The target is the probable chemoreceptor glutamine deamidase CheD, from bacteria.

Target sequence: MSRPPLTVFLKPGELYFSAQPAVVSTLLGSCVAVTMFSRRKRIGAICHALLPSCRGEERCGERDELGGKYVECCVPMMLQELETRGVTRREIEAKVFGGADMFSVSVGGRAGVGTQNADIALKLLQEAGIRVVSQDLGGTSGRKLFFHTHTGEVFLKTLSKT

Starting nanobody, numbered sequentially along the chain: QLQLVESGGGLVQPGGSLRLSCEASGFTSDHSEWAWYRQAPGKQRELVAFINLGGGTLYADSVKGRFTISRDNAKNTVYLQMNSLRPEDTAIYYCAKLEFTDDGYFELYWGKGTPVTVSS

Predicted structure:
């Protein structure tokens, strides 16, 4: 008899890794979430990153507390953990969500923080040779997502303005 | 009841500086993003600066290099440091806070504004 999956809310700047079934939920504005999933091992990982790069931070390169905050750090950390668990890069299915500009009253075409987060996430995944199988990025609406760590499925709800 | 209260506006000569503050009250700490907007007489309200939860920023081209947005999460406050002020910076400045709710919606809150006048 299977138990209901564990339900976890992922806070901004956190990473989650699980071998047991879990449903991880999070809310995204300009932040991005990257999921990585191995169908063979039935394990997944997810981050909720706030900023593209730690460059210029005095604590740049320190791992535990800063690693989940930056897209630049999250991607390698997720890869390292999955590889330690016997996952190969070629089998990883990645998905990327978020990167909205929810304050958008247009003032020229500058890339916002959300776009910067999304762009670096895609760039790092491409450079690492990881296939991005799905994405939902940008726009002016926030997202609530539900990541099923045992199947790799992500369900999205677009947030409505109240 | 959640309120946003701006302060720090006033009259200043060209080349001067002001520091605006916006404090959120009646609100529990959670996931939020902030912005400063301004509205000059006869013009539409425009974005001045944006800051996300992690401190990532965006500035209007007209203020880049002169204005700095920052946040203090412990005080639930956002700041706008305005340097090298020019007459065209004259406007009412509004803070805005974007908040996610537990039921899957978002809410955008506005302050009542603080006037800034730059003239000799």
């Amino acid at each position: 008899m299977s138990r209901p999956p564990l339900t976890v809310f992922l806070k901004p700047g956190e990473l989650y890794f699980s071998a047991q079934p879990a449903v991880v939920s999070t809310l995204l504005g300009s932040c991005v979430a990257v999921t990585m999933f191995s169908r063979r091992k039935r394990i997944g990982a997810i981050c909720h990153a706030l900023l593209p790069s730690c460059r210029g931070e005095e604590r740049c390169g320190e791992r535990d507390e800063l690693g989940g905050k930056y897209v630049e750090c999250c991607v390698p950390m997720m890869l390292q953990e999955l590889e330690t668990r016997g996952v190969t890069r070629r089998e990883i299915e990645a998905k990327v969500f978020g990167g909205a500009d929810m304050f958008s009253v247009s003032v020229g075409g500058r890339a916002g923080v959300g776009t910067q987060n999304a762009d670096i996430a895609l760039k790092l995944l491409q450079e690492a040779g990881i296939r991005v199988v799905s994405q939902d990025l940008g726009g002016t609406s926030g997202r609530k997502l539900f990541f099923h760590t045992h199947t790799g499925e992500v369900f999205l709800k677009t947030l409505s303005k109240t | 009841q959640l309120q946003l209260v701006e302060s720090g506006g006033g009259l200043v000569q060209p080349g001067g500086s002001l520091r605006l503050s916006c404090e959120a009250s009646g609100f529990t700490s959670d996931h939020s993003e902030w912005a400063w907007y301004r509205q000059a007489p006869g013009k539409q309200r425009e974005l001045v600066a944006f800051i996300n939860l992690g401190g990532g920023t965006l500035y209007a081209d007209s203020v880049k290099g002169r204005f700095t947005i920052s946040r203090d999460n412990a005080k639930n406050t956002v700041y706008l440091q305005m340097n090298s002020l020019r007459p065209e910076d004259t406007a009412i400045y509004y803070c805005a806070k974007l908040e996610f709710t537990d039921d899957g919606y978002f809410e955008l809150y506005w302050g009542k504004g603080t006037p800034v006048t730059v003239s000799s």

All structures and binding outcomes here are predictions, with no measurements behind them.

## Variant 1: Glu33 and Ala35

In the binder's CDR1, Glu33 hydrogen-bonds to target Ser30, and Ala35 rests against target Phe103. What follows from Glu33 to Ser with Ala35 to Asp?

Prediction: Computed binding is far weaker, so the starting design remains the parent. No reliable pose emerges. Serine may be too short to reach Ser30, and aspartate may bury a charge against Phe103; either could be responsible.

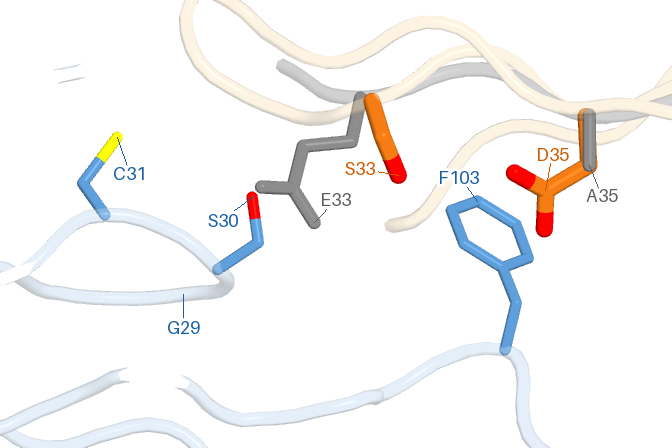
Glu33 to Ser and Ala35 to Asp, overlaid on the parent's pose near target Ser30 and Phe103, with old side chains gray, new ones orange and target residues blue. Only one of the repeated predictions is pictured each time, with dashes for its possible hydrogen bonds; some don't hold up in repeat predictions, and the text doesn't count them.

## Variant 2: Asn52 and Tyr105

Asn52 in CDR2 hydrogen-bonds to the target's Ser30 and Leu50 backbone, while Tyr105 in CDR3 touches target Ser160 and Thr162. How do Asn52 to Leu and Tyr105 to Thr fare?

Prediction: The pair greatly weakens modelled binding and leaves the pose uncertain. Leucine's side chain cannot form asparagine's hydrogen bonds, a plausible cause, though threonine may contribute.

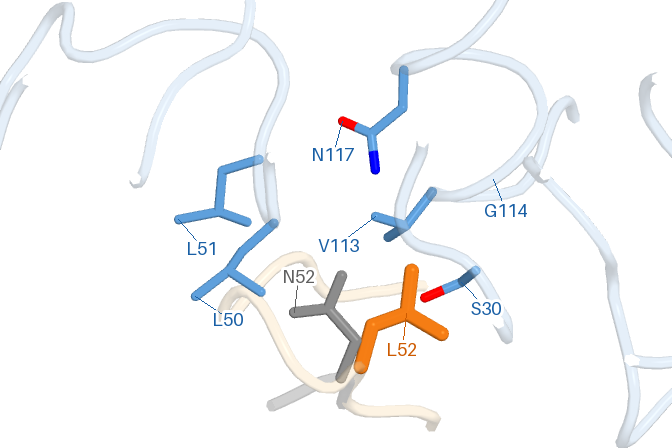
Asn52 to Leu, overlaid on the parent's pose near target Ser30 and Leu50.

## Variant 3: Gly54 and Tyr59

In CDR2, Gly54 grazes target Leu50 and Lys69, and Tyr59 only brushes target Arg110. What about Gly54 to Gln with Tyr59 to Glu?

Prediction: Binding is expected to be far weaker, and the binder cannot be placed confidently. Such light contacts explain little, but the loop may need glycine's small size or flexibility.

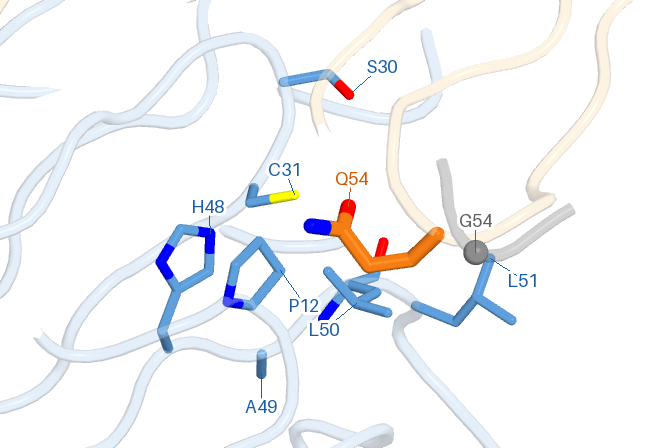
Gly54 to Gln, overlaid on the parent's pose near target Leu50 and Leu51.

## Variant 4: Leu58 and Phe106

Leu58 in CDR2 lies against target Arg110 and Gly112. Phe106 in CDR3 contacts target Met102 and Leu159 through Lys161, pairing its backbone with target Ser160 and Thr162. What do Leu58 to Trp and Phe106 to Tyr do?

Prediction: Modelled binding is stronger, and this variant becomes the parent. Tyr106 keeps the same contacts, while Trp58 only skims the target. Binder Leu47 meets target Phe103 as binder Ala96 and Leu108 leave it. These contacts do not clearly explain the gain.

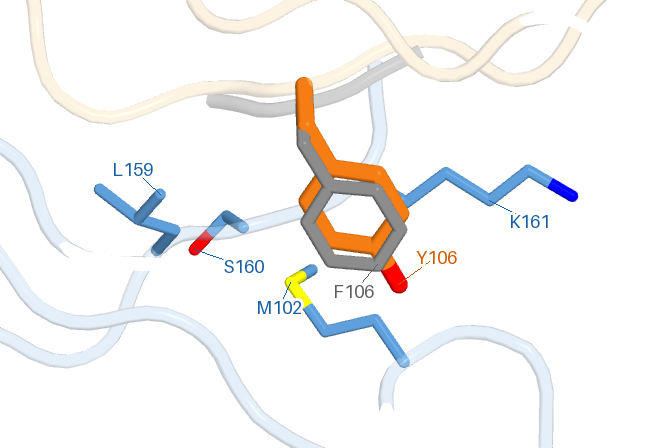
Phe106 to Tyr beside target Met102 and Leu159 through Lys161.

## Variant 5: Ala35, Leu98 and Tyr106

Binder Ala35 and Leu98 both touch target Phe103, while Leu98 and Tyr106 share target Met102. What happens with Ala35 to Pro, Leu98 to Phe and Tyr106 to Phe?

Prediction: Far weaker binding is computed, without a dependable pose. Proline might distort the backbone, or the larger residue at 98 might crowd Phe103.

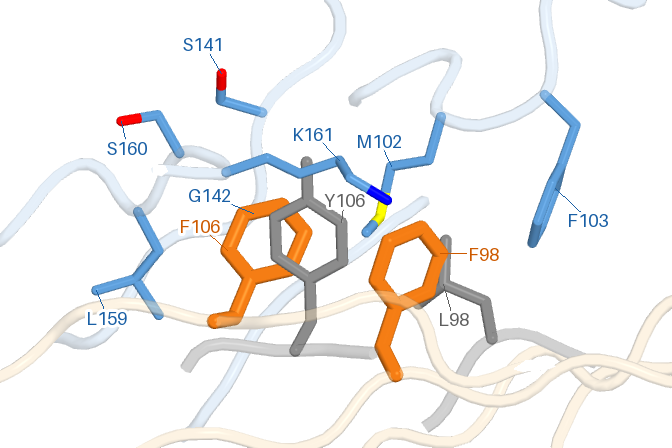
Tyr106 to Phe and Leu98 to Phe near target Met102, Phe103 and Leu159.

## Variant 6: Trp58, Phe100 and Tyr105

Binder Trp58 skims the target around Gly112. In CDR3, Phe100 covers target Gly29, Met102 and Leu159, and Tyr105 meets target Ser160 and Thr162. How do Trp58 to Ala, Phe100 to Ile and Tyr105 to Glu compare?

Prediction: Computed binding is about the same, and the parent stays. Ala58 grazes target Gly112, Ile100 contacts target Leu27 and Leu159, and Glu105 retains target Thr162. None of the three aromatic side chains seems indispensable, although opposing effects could cancel.

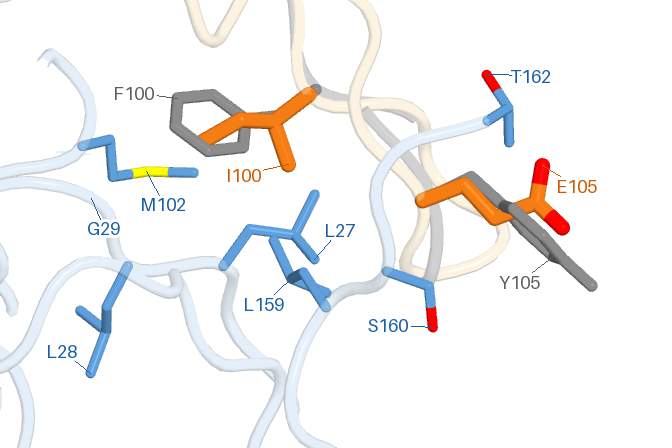
Phe100 to Ile and Tyr105 to Glu near target Leu27, Leu159 and Thr162.

## Variant 7: Tyr106

Binder Tyr106 lies against target Met102 and Leu159 through Lys161. What does Tyr106 to Phe do alone?

Prediction: Removing the hydroxyl weakens predicted binding. Phe106 keeps the packing and backbone pairing and adds target Ser141, but loses one hydrogen bond from its backbone to target Thr162. This suggests tyrosine helped in variant 4, perhaps indirectly, since its hydroxyl has no evident partner.

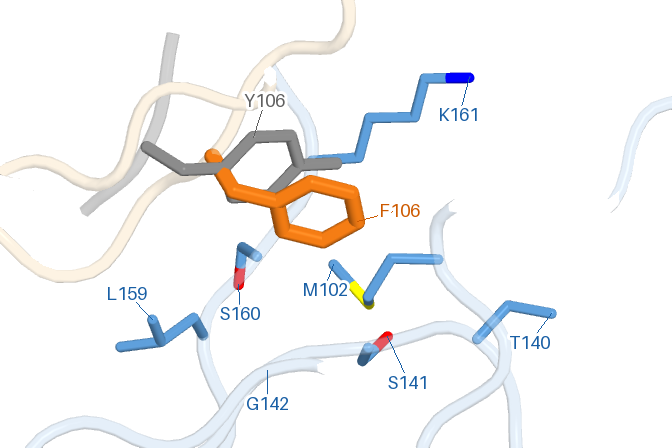
Tyr106 to Phe near target Met102, Ser141 and Leu159.

## Variant 8: Thr57, Gly104 and Glu107

Thr57 in CDR2 brushes target Val113. In CDR3, Gly104 pairs its backbone with target Ser160, and Glu107 hydrogen-bonds to target Thr162. What comes of Thr57 to Leu, Gly104 to Glu and Glu107 to Asp?

Prediction: Modelled binding is weaker. Both hydrogen bonds survive and Leu57 grazes target Leu51, but the pose shifts and binder Glu33 loses its bond to the target's Ser30 backbone. That distant loss may matter, though no single replacement can be blamed.

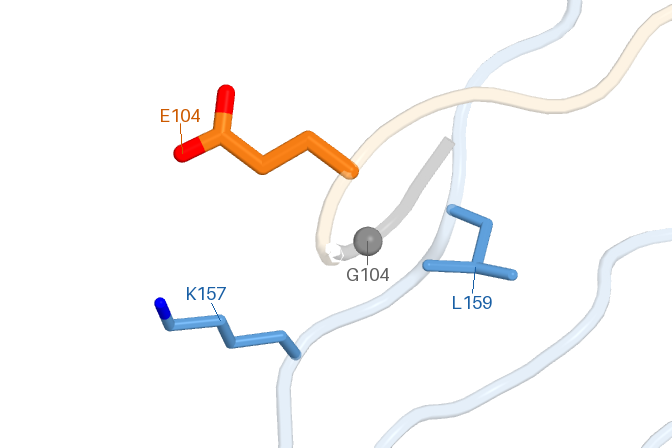
Gly104 to Glu near target Lys157 and Leu159.

## Variant 9: Leu53 and Gly54

In CDR2, Leu53 rests on target Pro12, and Gly54 lightly touches target Leu50, Leu51 and Lys69. How do Leu53 to Ile and Gly54 to Phe fare?

Prediction: Expected binding is much weaker, with no trustworthy pose. Branching close to the backbone at 53, or a bulky ring at 54, may disturb the loop.

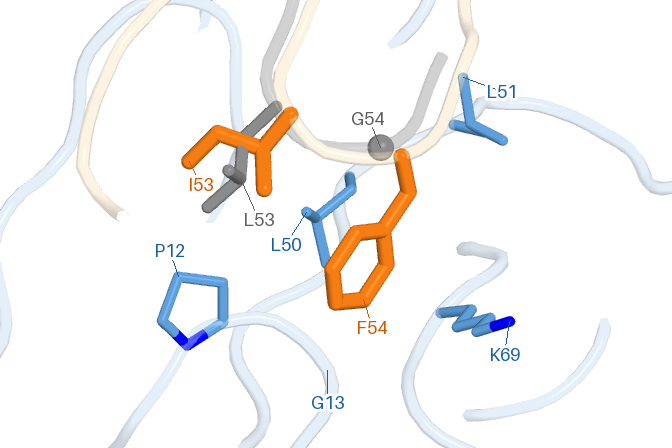
Gly54 to Phe and Leu53 to Ile near target Pro12, Leu50 and Lys69.

## Variant 10: Asn52, Gly54 and Glu107

Binder Asn52 hydrogen-bonds to target Ser30 and Leu50, Gly54 grazes that same leucine, and Glu107 bonds to target Thr162. What about Asn52 to Phe, Gly54 to Asp and Glu107 to Asn?

Prediction: Together they make computed binding far weaker, and the pose is unresolved. As in variants 2, 3 and 9, losing Asn52 or Gly54 is a likely cause.

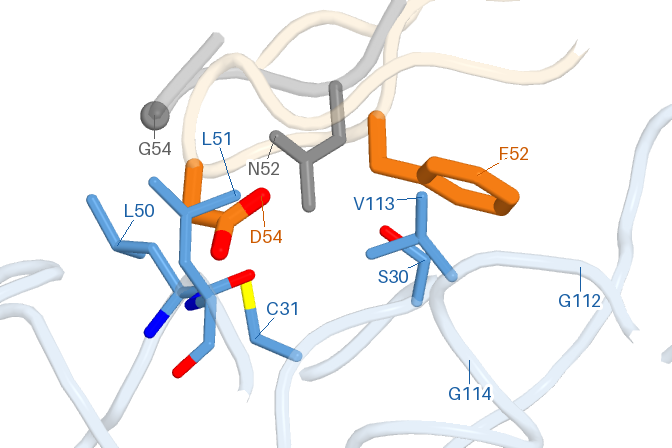
Asn52 to Phe and Gly54 to Asp, overlaid on the parent's pose near target Ser30 and Leu50.

## Variant 11: Gly104

Binder Gly104 makes a backbone hydrogen bond with target Ser160. What is the effect of Gly104 to Val?

Prediction: Binding is modelled as far weaker. The backbone bond persists, and binder Asp103 even gains a salt bridge to target Lys144. However, binder Glu33 loses a bond to target Ser30, and binder His31 and Leu53 leave target Pro12. As in variant 8, a side chain here may reshape CDR3 and unsettle the other loops.

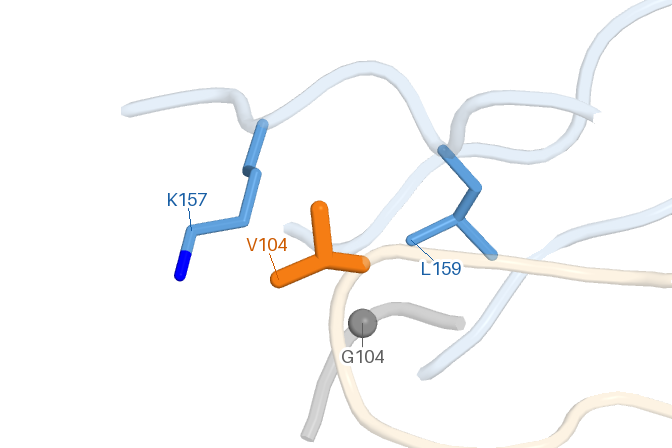
Gly104 to Val near target Lys157 and Leu159.

## Variant 12: Phe100

Binder Phe100 spans target Gly29, Met102 and Leu159. How does Phe100 to Val compare?

Prediction: This one replacement leaves predicted binding far weaker and the placement uncertain. Valine is probably too small to fill this hydrophobic patch. Isoleucine, one carbon larger, is tolerated in variant 6, albeit alongside other replacements.

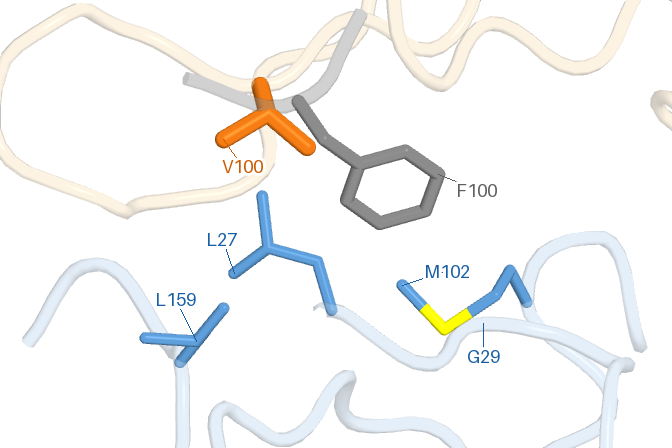
Phe100 to Val among target Leu27, Gly29, Met102 and Leu159.

## Variant 13: His31 and Tyr106

His31 in CDR1 touches target Pro12 and Leu27, while binder Tyr106 lies along target Met102 and Leu159 through Lys161. What follows from His31 to Tyr with Tyr106 to Val?

Prediction: Computed binding is essentially unchanged, so the parent is kept. Tyr31 contacts target Pro12, Cys31 and His48 and hydrogen-bonds to the target's Gly29 backbone. Val106 keeps its backbone pairing but loses Met102. Gains at one site may offset losses at the other.

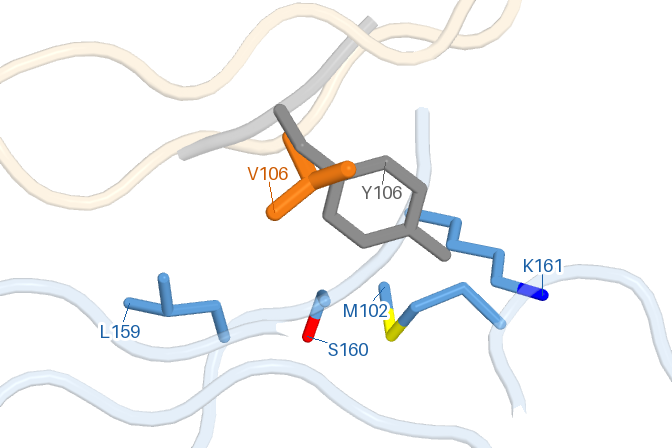
Tyr106 to Val near target Met102, Leu159 and Lys161.

## Variant 14: His31, Trp58 and Tyr106

Binder His31 meets target Pro12 and Leu27, Trp58 skims the target loop containing Val105 and Gly112, and Tyr106 covers target Met102 and Leu159. What do His31 to Phe, Trp58 to Asp and Tyr106 to Phe do?

Prediction: Stronger binding is computed, and all three pass into the new parent. Phe31 touches target Gly29, and Phe106 keeps tyrosine's packing. Asp58 settles against Val105 and Gly112 and hydrogen-bonds to the backbone of target Val113, a role that suits a short carboxylate. Since Tyr106 to Phe alone is unfavorable, the gain probably comes from position 31, 58 or both.

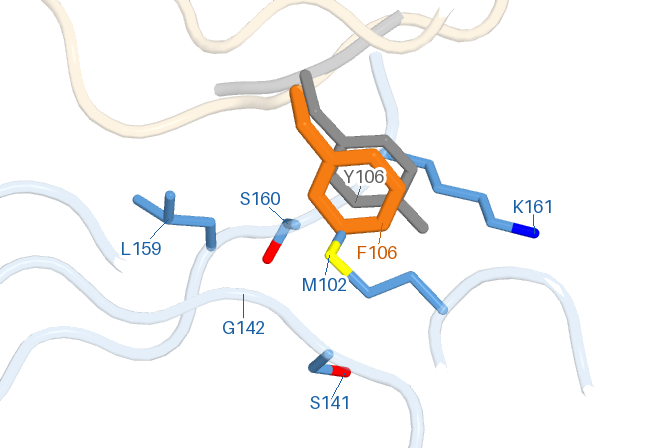
Tyr106 to Phe beside target Met102 and Leu159 through Lys161.

## Variant 15: Phe106

Binder Phe106 contacts target Met102 and Leu159 through Lys161, with backbone bonds to target Ser160 and Thr162. What happens with Phe106 to Val?

Prediction: Modelled binding grows stronger, making this the parent. Val106 retains only Met102, Leu159 and the Thr162 bond. Elsewhere, binder Phe31 reaches target Leu27, Ala96 meets target Phe103, and the Asp102 backbone bonds to target Lys144. The smaller side chain, well suited to extended backbones, may let the whole binder seat better.

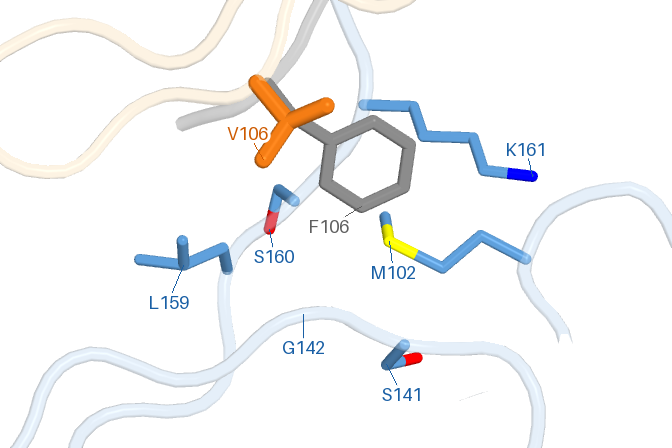
Phe106 to Val near target Met102 and Leu159.

## Variant 16: Gly54

Binder Gly54 makes only glancing contact with target Leu50, Leu51 and Lys69. What does Gly54 to Tyr do?

Prediction: Expected binding is far weaker, and the parent stands. Tyr54 does nestle against Leu50 and Lys69, so its contacts do not explain the loss. The loop probably needs glycine's compactness or backbone freedom, which fits every variant at this position.

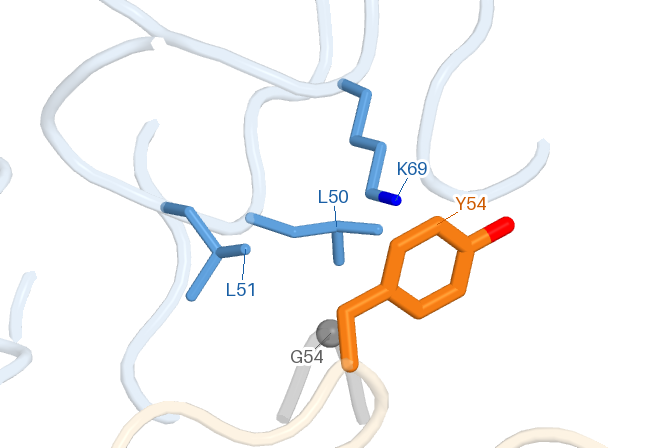
Gly54 to Tyr near target Leu50, Leu51 and Lys69.

## What the predictions favor

Variant 15 is the best overall, with a confidently modelled interface and far stronger predicted binding than the start. Its net replacements are His31 to Phe, Leu58 to Asp and Phe106 to Val.

Final sequence: QLQLVESGGGLVQPGGSLRLSCEASGFTSDFSEWAWYRQAPGKQRELVAFINLGGGTDYADSVKGRFTISRDNAKNTVYLQMNSLRPEDTAIYYCAKLEFTDDGYVELYWGKGTPVTVSS

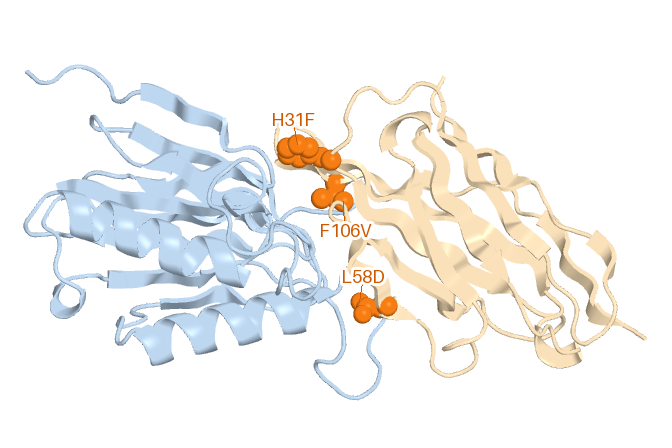
The final complex, with the target pale blue, the binder pale orange and side chains that differ from the start as orange spheres.

The predictions favor a largely hydrophobic cradle for target Phe103, built from binder Ala35, Tyr37, Phe50, Ala96, Leu98 and Leu108. Around it they favor polar partners: binder Glu33 and Asn52 for target Ser30, and Asp58 for the target's Val113 backbone, although none of these is tested alone.

Near target Leu27 and Met102, binder position 100 appears to need a hydrophobic side chain larger than valine. Position 106 combines nonpolar packing with backbone pairing and needs no ring: tyrosine and valine each outperform phenylalanine, in different parents.

The predictions argue against replacing binder Gly54 or Gly104. More tentatively, they discourage charge or proline at binder position 35, and any loss of the hydrogen bonds to target Ser30.